Designing an antibody Fv against a recombinase

The surface this antibody covers on its target, a recombinase, has two parts. One is a helix running into a loop where acidic, basic and hydrophobic side chains sit side by side. The other is a neighboring helical stretch that mixes charged groups with nonpolar patches.

Target sequence: MKGAPVTKAQQAYWSLLCDHVGCIACRADDRLNNWCSVHHIEGRTKPDAHWLVLPLCAPHHQGTGGNVIAVHINKFRFEQRYGAQLELLRQCAEILAAKGFVLPDPVPGILASLPDTRGVTRCEL

Starting binder: VH: QVQLVQSGAEVKKPGASVKVSCKASGYTSTSDKYHWVRQAPGQGLEWMGRIGHRPGLNKYAPRLQDRVTMTRDTSTSTVYMELSSLRSEDTAVYYCARNDFLDINPFDYWGQGTTVTVSS VL: DVVMTQSPLSLPVTLGQPASISCKSSQSLLHQDGNNYLNWFQQRPGQSPRRLIYEASKRASGVPDRFSGSGSGTDFTLKISRVEAEDVGVYYCMQSLQEPRTFGQGTRLEIK

Predicted complex (target, then binder):
């Protein structure tokens, strides 16, 4: 079954990610790049699929137009360089919160329910 | 407001090791990167390396990579630089500096510096 | 490694007069994202360095507007419109385009 249609709330969340976080992989390389789209971490068919997304530029997302490691080309090497995708999702939420944005209602609960990706204890800001 | 507070001055003999700490406080993130920069007496600044956002992604200056190790303890917000096989030319003030995760601008805050003197 | 070259290395200036420091890089610091990854730092006597300018021309928070940066690619300039006594110190440019991060040799600004 194809995933559910994207809701207006999910589209607004995607815009927050692209506009205020930018490509999360570029950030790890000390670059700000808002020229990005969302990448579905675990595909589009799970109930929360449209919340489990990362903002990535085309080179980091699809491998087009750049000489960087793309998640769709080599997921293992991407995660080796940038971290587990769920860890990157938590970083995106941290950036939005630090910028004063209120995360959409489902996102904090979804993040809290995710498996521990590295055994890292969260630090209070 | 961020403050970086470094450990105190060290005097070492050639061949020894030194480990300098840098404790971050204030508005910080576990995703902030920390760099180490040193300054020999009367000389300019030399970048030594940085602590990556993930274990195993540290990057060291090629001149020092065989002798330097940088570590991070996120539970105490402290970063460390260890330099081994010390030589007299390692006498310098050692600084830690932050690369802000939020704005990704380098070295927005610096520690007060740690003087390491290597003498026989 | 990117070599950063500053001139002059010593800059005596009369109080209230302008000062200008040049920094040249051996490679372009202009990234394809449109930004120049060039930074300026001030080190007052006995103190840690302090960031003045990032992205070639953006002033850091708390830096007086008499400090300005300009340039692109390989040629960059730091200007002080009116030198004050507290501006005494050494000024460094640094590239942050790639690692290793590299600094210019420093420019010592002194009051005549």
């Amino acid at each position: 079954m194809k995933g559910a249609p994207v809701t207006k709330a999910q589209q607004a969340y995607w815009s927050l990610l692209c506009d205020h976080v930018g490509c999360i992989a570029c950030r790890a390389d000390d670059r700000l790049n808002n020229w990005c789209s969302v990448h579905h971490i675990e595909g589009r068919t799970k109930p929360d699929a449209h919340w489990l997304v990362l903002p990535l530029c085309a080179p980091h997302h699809q491998g087009t137009g750049g000489n960087v490691i793309a998640v769709h080309i080599n997921k293992f090497r991407f995660e080796q360089r940038y971290g587990a995708q769920l860890e990157l999702l938590r970083q995106c939420a941290e950036i939005l919160a630090a910028k004063g944005f209120v995360l959409p209602d489902p996102v904090p609960g979804i993040l809290a329910s995710l498996p521990d990706t590295r055994g890292v204890t969260r630090c209070e800001l | 407001q961020v403050q970086l507070v470094q450990s105190g001055a060290e005097v070492k003999k050639p061949g020894a090791s030194v480990k300098v700490s840098c404790k971050a406080s204030g508005y910080t993130s576990t995703s902030d990167k920390y760099h180490w920069v040193r300054q020999a007496p009367g000389q300019g600044l030399e970048w030594m390396g940085r602590i990556g956002h993930r274990p195993g992604l540290n990057k060291y200056a090629p001149r020092l990579q065989d002798r330097v190790t940088m570590t991070r303890d996120t539970s105490t917000s402290t970063v460390y630089m260890e330099l081994s096989s010390l030589r007299s030319e390692d006498t310098a003030v050692y600084y830690c500096a932050r690369n802000d995760f939020l704005d990704i601008n380098p070295f927005d805050y610096w520690g007060q510096g740690t003087t390491v003197t290597v003498s026989s | 490694d990117v070599v950063m070259t500053q001139s002059p290395l010593s800059l005596p200036v009369t109080l209230g007069q302008p000062a200008s420091i040049s920094c040249k890089s051996s490679q372009s610091l202009l990234h394809q994202d449109g930004n120049n990854y060039l930074n300026w730092f001030q080190q007052r006597p006995g103190q840690s360095p302090r960031r003045l300018i990032y992205e070639a021309s953006k002033r850091a928070s708390g830096v007086p507007d008499r400090f300005s940066g300009s340039g692109s690619g390989t040629d960059f300039t730091l200007k002080i419109s009116r030198v004050e006594a507290e501006d005494v110190g050494v000024y460094y440019c640094m590239q942050s385009l790639q690692e290793p991060r590299t600094f210019g040799q420093g420019t010592r600004l002194e009051i005549k």

Numbering runs sequentially along each chain and follows no antibody scheme. Binder residues are labelled heavy or light, and all others belong to the target. Every structure and effect on binding here is computed, and none has been tested by experiment.

1. Problem: Heavy Thr30 has no steady contact, and light His31 rests on target Arg31. Heavy Phe101 lies against Gln91 and Ile95, its backbone hydrogen-bonded to Arg27. Following heavy T30D, heavy F101Y and light H31E, how does the binder compare with the start? Solution: It is predicted to bind worse. The model cannot place it reliably, so the cause remains unclear.

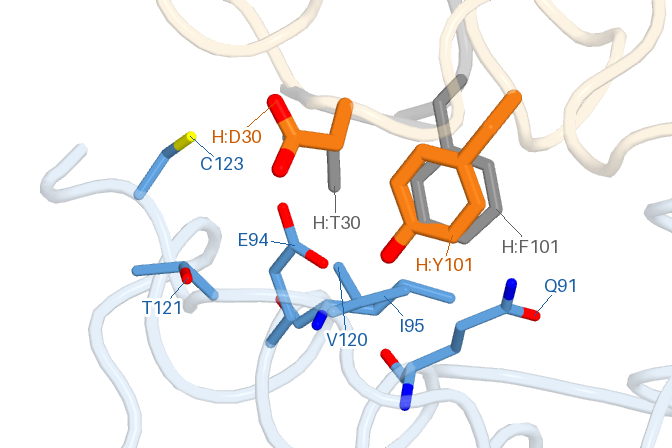
Heavy F101Y and T30D are laid onto the earlier pose near target Gln91, Glu94 and Ile95, with old side chains gray, new ones orange and target residues blue. These views use one predicted model apiece and draw its polar contacts as dashes; the text counts only contacts that most of the models share.

2. Problem: Heavy Leu57, in CDR-H2, leans on target Arg81. Is the heavy L57E variant a stronger or weaker binder than the start? Solution: Weaker, by prediction, and its pose is uncertain. Glutamate might seem a natural partner for arginine, but leucine may be more useful as nonpolar cover for arginine's long stem.

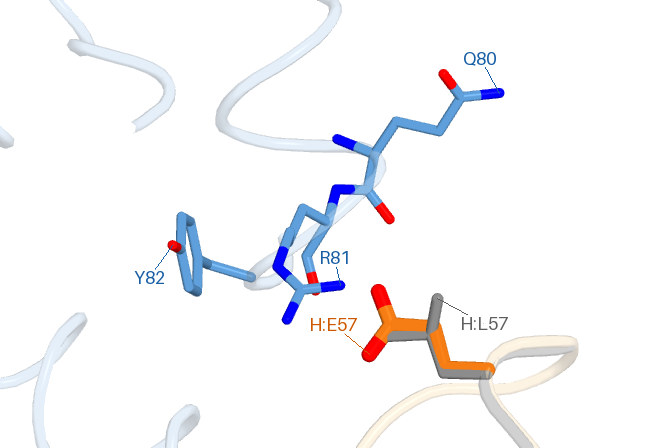
Heavy L57E is overlaid on the earlier pose beside target Gln80, Arg81 and Tyr82.

3. Problem: In CDR-H3, heavy Asn99 hydrogen-bonds to target Asp30, and heavy Asp103 grazes Leu32. Should we expect heavy N99R and D103N to leave binding intact, or change it? Solution: Change it for the better, the model says, and both mutations carry forward. Heavy Arg99 forms a salt bridge with Asp30, heavy Asn103 brushes Arg27 and Leu32, and heavy Leu102 gains contact with Ala98. Either the new charge pair or the removal of an acid could be responsible.

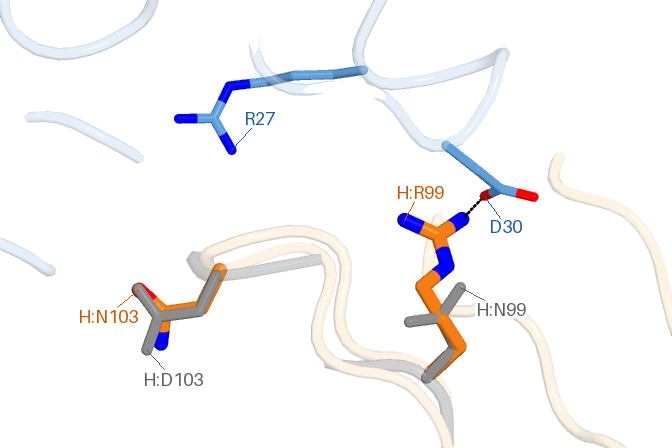
Heavy N99R and D103N appear with target Arg27 and Asp30.

4. Problem: Heavy Leu57 now only skims target Arg81, as heavy Asn103 does Arg27 and Leu32. What happens to binding when the binder carries heavy L57V and N103G? Solution: Predicted binding deteriorates relative to design 3. No dependable pose emerges, though valine's shorter reach or glycine's flexibility could contribute.

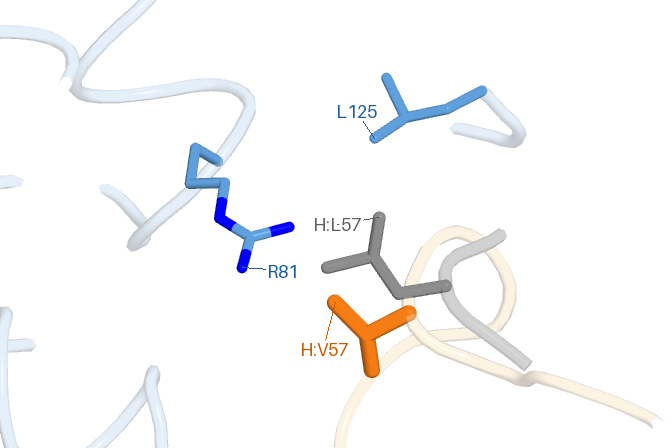
Heavy L57V is set on the earlier pose near target Arg81 and Leu125.

5. Problem: Heavy Thr30 just reaches target Arg118, heavy His53 sits against Ala28, and heavy Arg99 pairs with Asp30. Following heavy T30E, H53I and R99K, how does the binder compare with the best design so far? Solution: It is predicted to bind far worse. Lysine preserves the positive charge, but without a trustworthy pose we cannot tell whether the salt bridge survives or which mutation hurts.

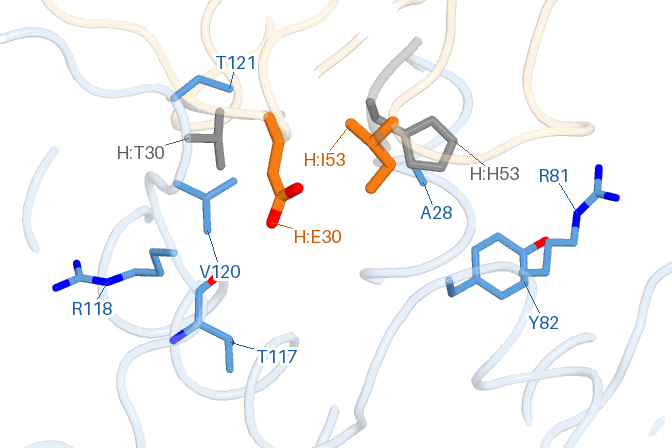
Heavy H53I and T30E are shown with target Ala28, Arg81, Tyr82 and Arg118.

6. Problem: Heavy Asn103 makes only glancing contact with target Arg27 and Leu32. Does heavy N103I alone give a stronger or weaker binder than design 3? Solution: A weaker one in the model, with no settled pose. Such light contacts do not explain the loss. Perhaps the branched, hydrophobic isoleucine suits the loop's shape or exposure poorly.

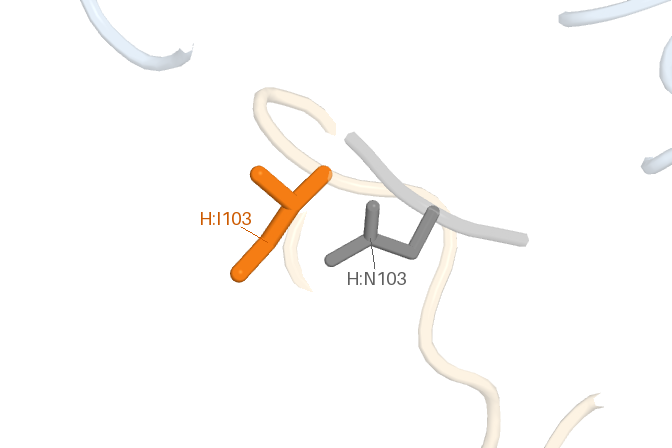
Heavy N103I is shown with no target residue close enough to draw.

7. Problem: Heavy Arg99 holds its salt bridge to target Asp30, while heavy Ile104 lies across Arg27, Asp30 and Leu32. Should we expect heavy R99N and I104F to preserve binding, or change it? Solution: Predicted binding changes greatly for the better, making this the best design so far. Heavy Asn99 hydrogen-bonds to Asp30, and heavy Phe104 adds Arg31 to isoleucine's contacts. The backbone of heavy Gly56 bonds to Arg81, heavy Leu57 reaches Ala28, and heavy Leu102 trades Lys99 for Glu94. The broad ring plausibly covers the target loop more fully, although its effect is not separated from that of R99N.

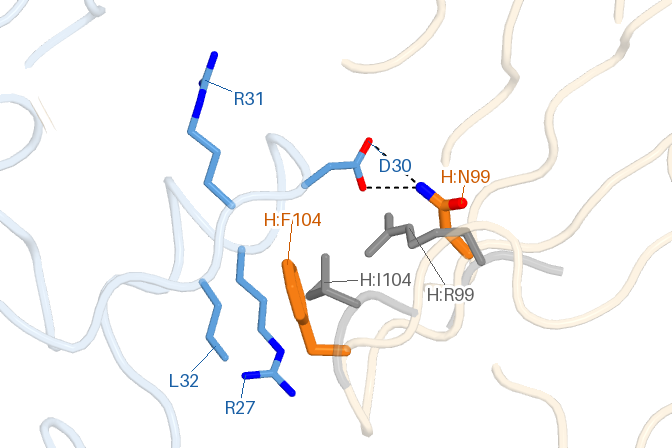
Heavy I104F and R99N appear with target Arg27, Asp30, Arg31 and Leu32.

8. Problem: Heavy Gly26 has no lasting contact, and light Gln32 grazes target Gly65. What happens to binding with heavy G26H and light Q32Y? Solution: It is expected to fall below that of design 7. Light Tyr32 settles against Pro59, while heavy His26 finds no partner. These contacts leave the decline unexplained.

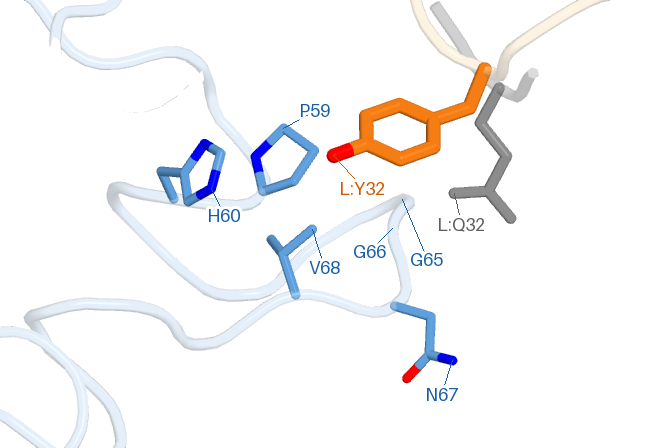
Light Q32Y is shown near target Pro59, His60 and Gly65.

9. Problem: Light Tyr37, in CDR-L1, rests against target Arg31. Following light Y37W, how does the binder compare with the best design so far? Solution: Its computed binding is worse. The pose shifts, with light Trp37 lying on Leu32, light His31 touching Leu32 and bonding to its backbone, and light Gln32 meeting Trp35. The larger ring may force a less favorable fit despite these new contacts.

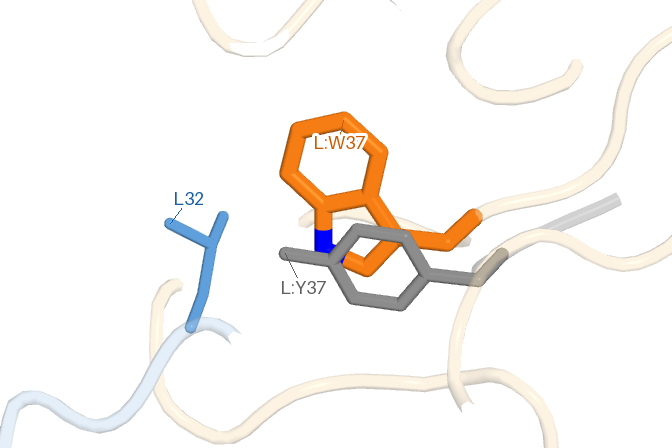
Light Y37W appears beside target Leu32, with the old binder laid onto the new pose.

10. Problem: Heavy Lys33, in CDR-H1, forms a salt bridge with target Asp30 and a hydrogen bond to the backbone of Ala28. Is the heavy K33S variant stronger or weaker than design 7? Solution: Stronger, by prediction, and the mutation is kept. Heavy Ser33 hydrogen-bonds to Asp30, while light Arg101 loses its own salt bridge to that residue. With several binder side chains converging on Asp30, a small neutral one may relieve crowding or excess positive charge.

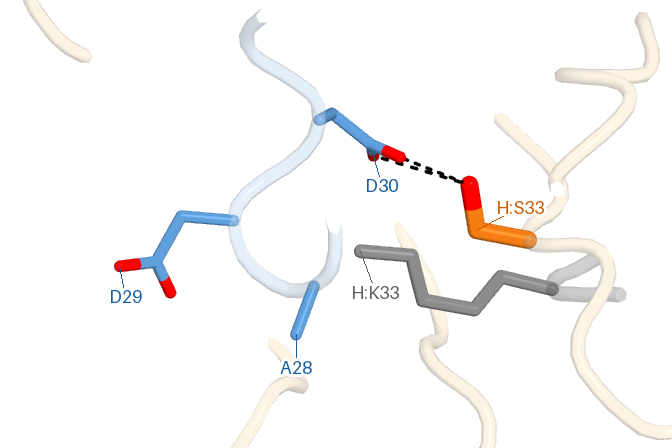
Heavy K33S is shown with target Ala28, Asp29 and Asp30.

11. Problem: Hydrogen bonds now link heavy Ser31 to target Gln91, heavy Ser33 to Asp30, and light Tyr37 to the backbone of Leu32. Should we expect heavy S31Y, heavy S33A and light Y37L to leave binding intact, or change it? Solution: The model predicts an improvement over design 10, and all three carry forward. Heavy Tyr31 lies against Gln91 and hydrogen-bonds to Glu87. Heavy Ala33 only brushes Asp30, as light Leu37 does Arg31. The backbone of light Ser96 bonds to Arg31, and light Arg101 regains its salt bridge. Heavy Arg50 loses both a salt bridge to Asp30 and a close approach to the like-charged Arg81. Tyrosine's reach along the helix and extra room around the loop may both help, but no single mutation can be credited.

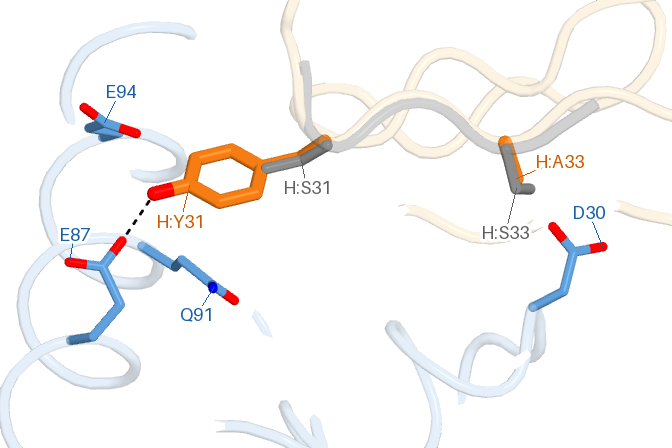
Heavy S31Y and S33A appear with target Asp30, Glu87, Gln91 and Glu94.

12. Problem: Heavy Asn103 skims target Arg27, Ala98 and Lys99. Light Arg101, in CDR-L3, forms a salt bridge with Asp30 and hydrogen-bonds to its backbone. What happens to binding with heavy N103Y and light R101L? Solution: Modelled binding deteriorates relative to design 11. Heavy Tyr103 rests on Ala98 and bonds to its backbone, but light Leu101 makes no steady contact, and light His31 and light Ser96 let go of Arg31. The looser hold on the loop probably outweighs anything gained on the helix.

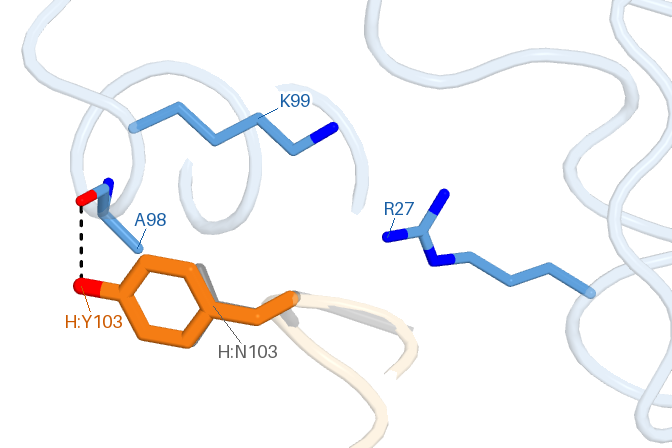
Heavy N103Y is shown near target Arg27, Ala98 and Lys99.

13. Problem: Heavy His53 touches target Ala28. Heavy Arg54 lies over Tyr82 and Gly83 and hydrogen-bonds to the backbones of Gln80 and Arg81. Following heavy H53V and R54L, how does the binder compare with the best design so far? Solution: It is predicted to bind far worse. Heavy Val53 loses steady contact, and heavy Leu54 merely grazes Arg81, Tyr82 and Gly83. Heavy Arg50 meets Asp29 but also nears the positive Arg81. Leucine's side chain cannot donate hydrogen bonds to carbonyls at the helix end, which likely explains part of the loss.

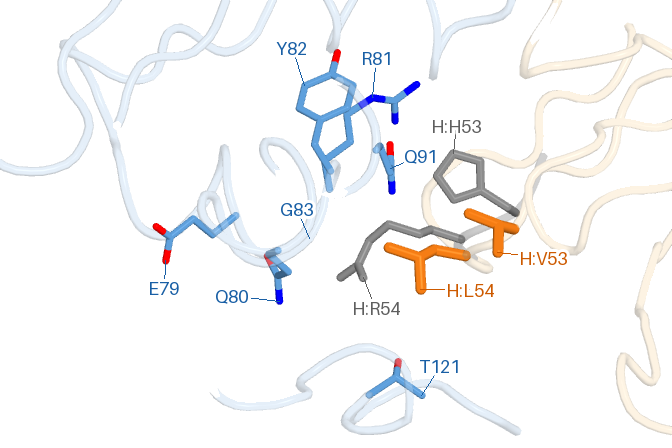
Heavy R54L and H53V appear with target Gln80, Arg81, Tyr82 and Gly83.

14. Problem: Heavy Asn99 hydrogen-bonds to target Asp30, heavy Asn103 brushes Arg27, Ala98 and Lys99, and light Gln32 leans on Trp35. Do heavy N99Q, heavy N103S and light Q32N give a stronger or weaker binder than design 11? Solution: Weaker, as computed. Heavy Gln99 touches Asp30 without the hydrogen bond, heavy Ser103 skims Arg27, and light Asn32 scarcely reaches Asn33 and Trp35. Heavy Arg50 gains contact with Asp29, while light Ser96 loses its bond to Arg31. Side-chain length may matter even when the amide group is preserved.

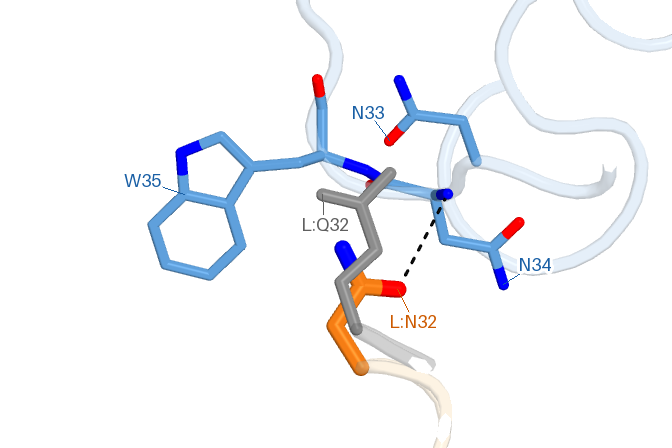
Light Q32N appears near target Asn33, Asn34 and Trp35, with the old binder laid onto the new pose.

Design 11 is the best overall and is predicted to bind far better than the start. It differs by heavy S31Y, K33A, D103N and I104F and by light Y37L, and its interface is modelled with confidence.

Final binder: VH: QVQLVQSGAEVKKPGASVKVSCKASGYTSTYDAYHWVRQAPGQGLEWMGRIGHRPGLNKYAPRLQDRVTMTRDTSTSTVYMELSSLRSEDTAVYYCARNDFLNFNPFDYWGQGTTVTVSS VL: DVVMTQSPLSLPVTLGQPASISCKSSQSLLHQDGNNLLNWFQQRPGQSPRRLIYEASKRASGVPDRFSGSGSGTDFTLKISRVEAEDVGVYYCMQSLQEPRTFGQGTRLEIK

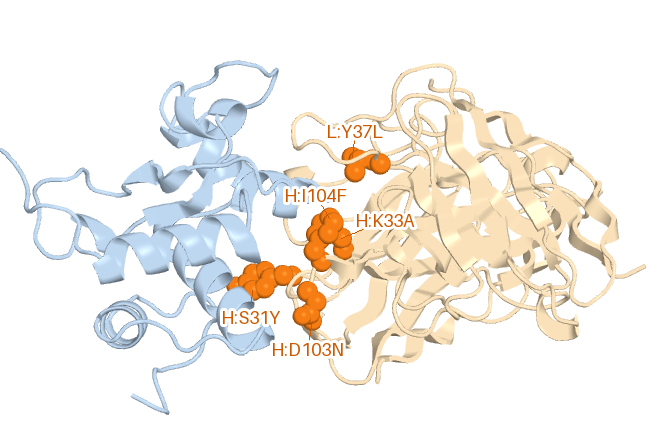
The whole final complex shows the target in pale blue, the binder in pale orange, and side chains that differ from the start as orange spheres.

What does this target want from a binder? At its loop, the predictions favor surrounding Asp30 with polar partners: heavy His35, heavy Asn99 and the positively charged light Arg101, with a small residue at heavy position 33. They favor aromatic heavy Phe104 across Arg27, Asp30, Arg31 and Leu32, while the backbones of light Ser96 and light Leu97 hold Arg31.

Along the helices, the favored design sets hydrophobic heavy Phe101 and heavy Leu102 against Ile95, their backbones bonded to Arg27, and extends heavy Tyr31 to Glu87. Heavy His53 and heavy Leu57 cover Ala28, and heavy Arg54 donates hydrogen bonds to the backbones of Gln80 and Arg81.

The predictions disfavor glutamate at heavy 57, isoleucine at heavy 103 and tryptophan at light 37. They also caution against replacing heavy Arg54 or light Arg101 with leucine, though that evidence comes only from combined mutations.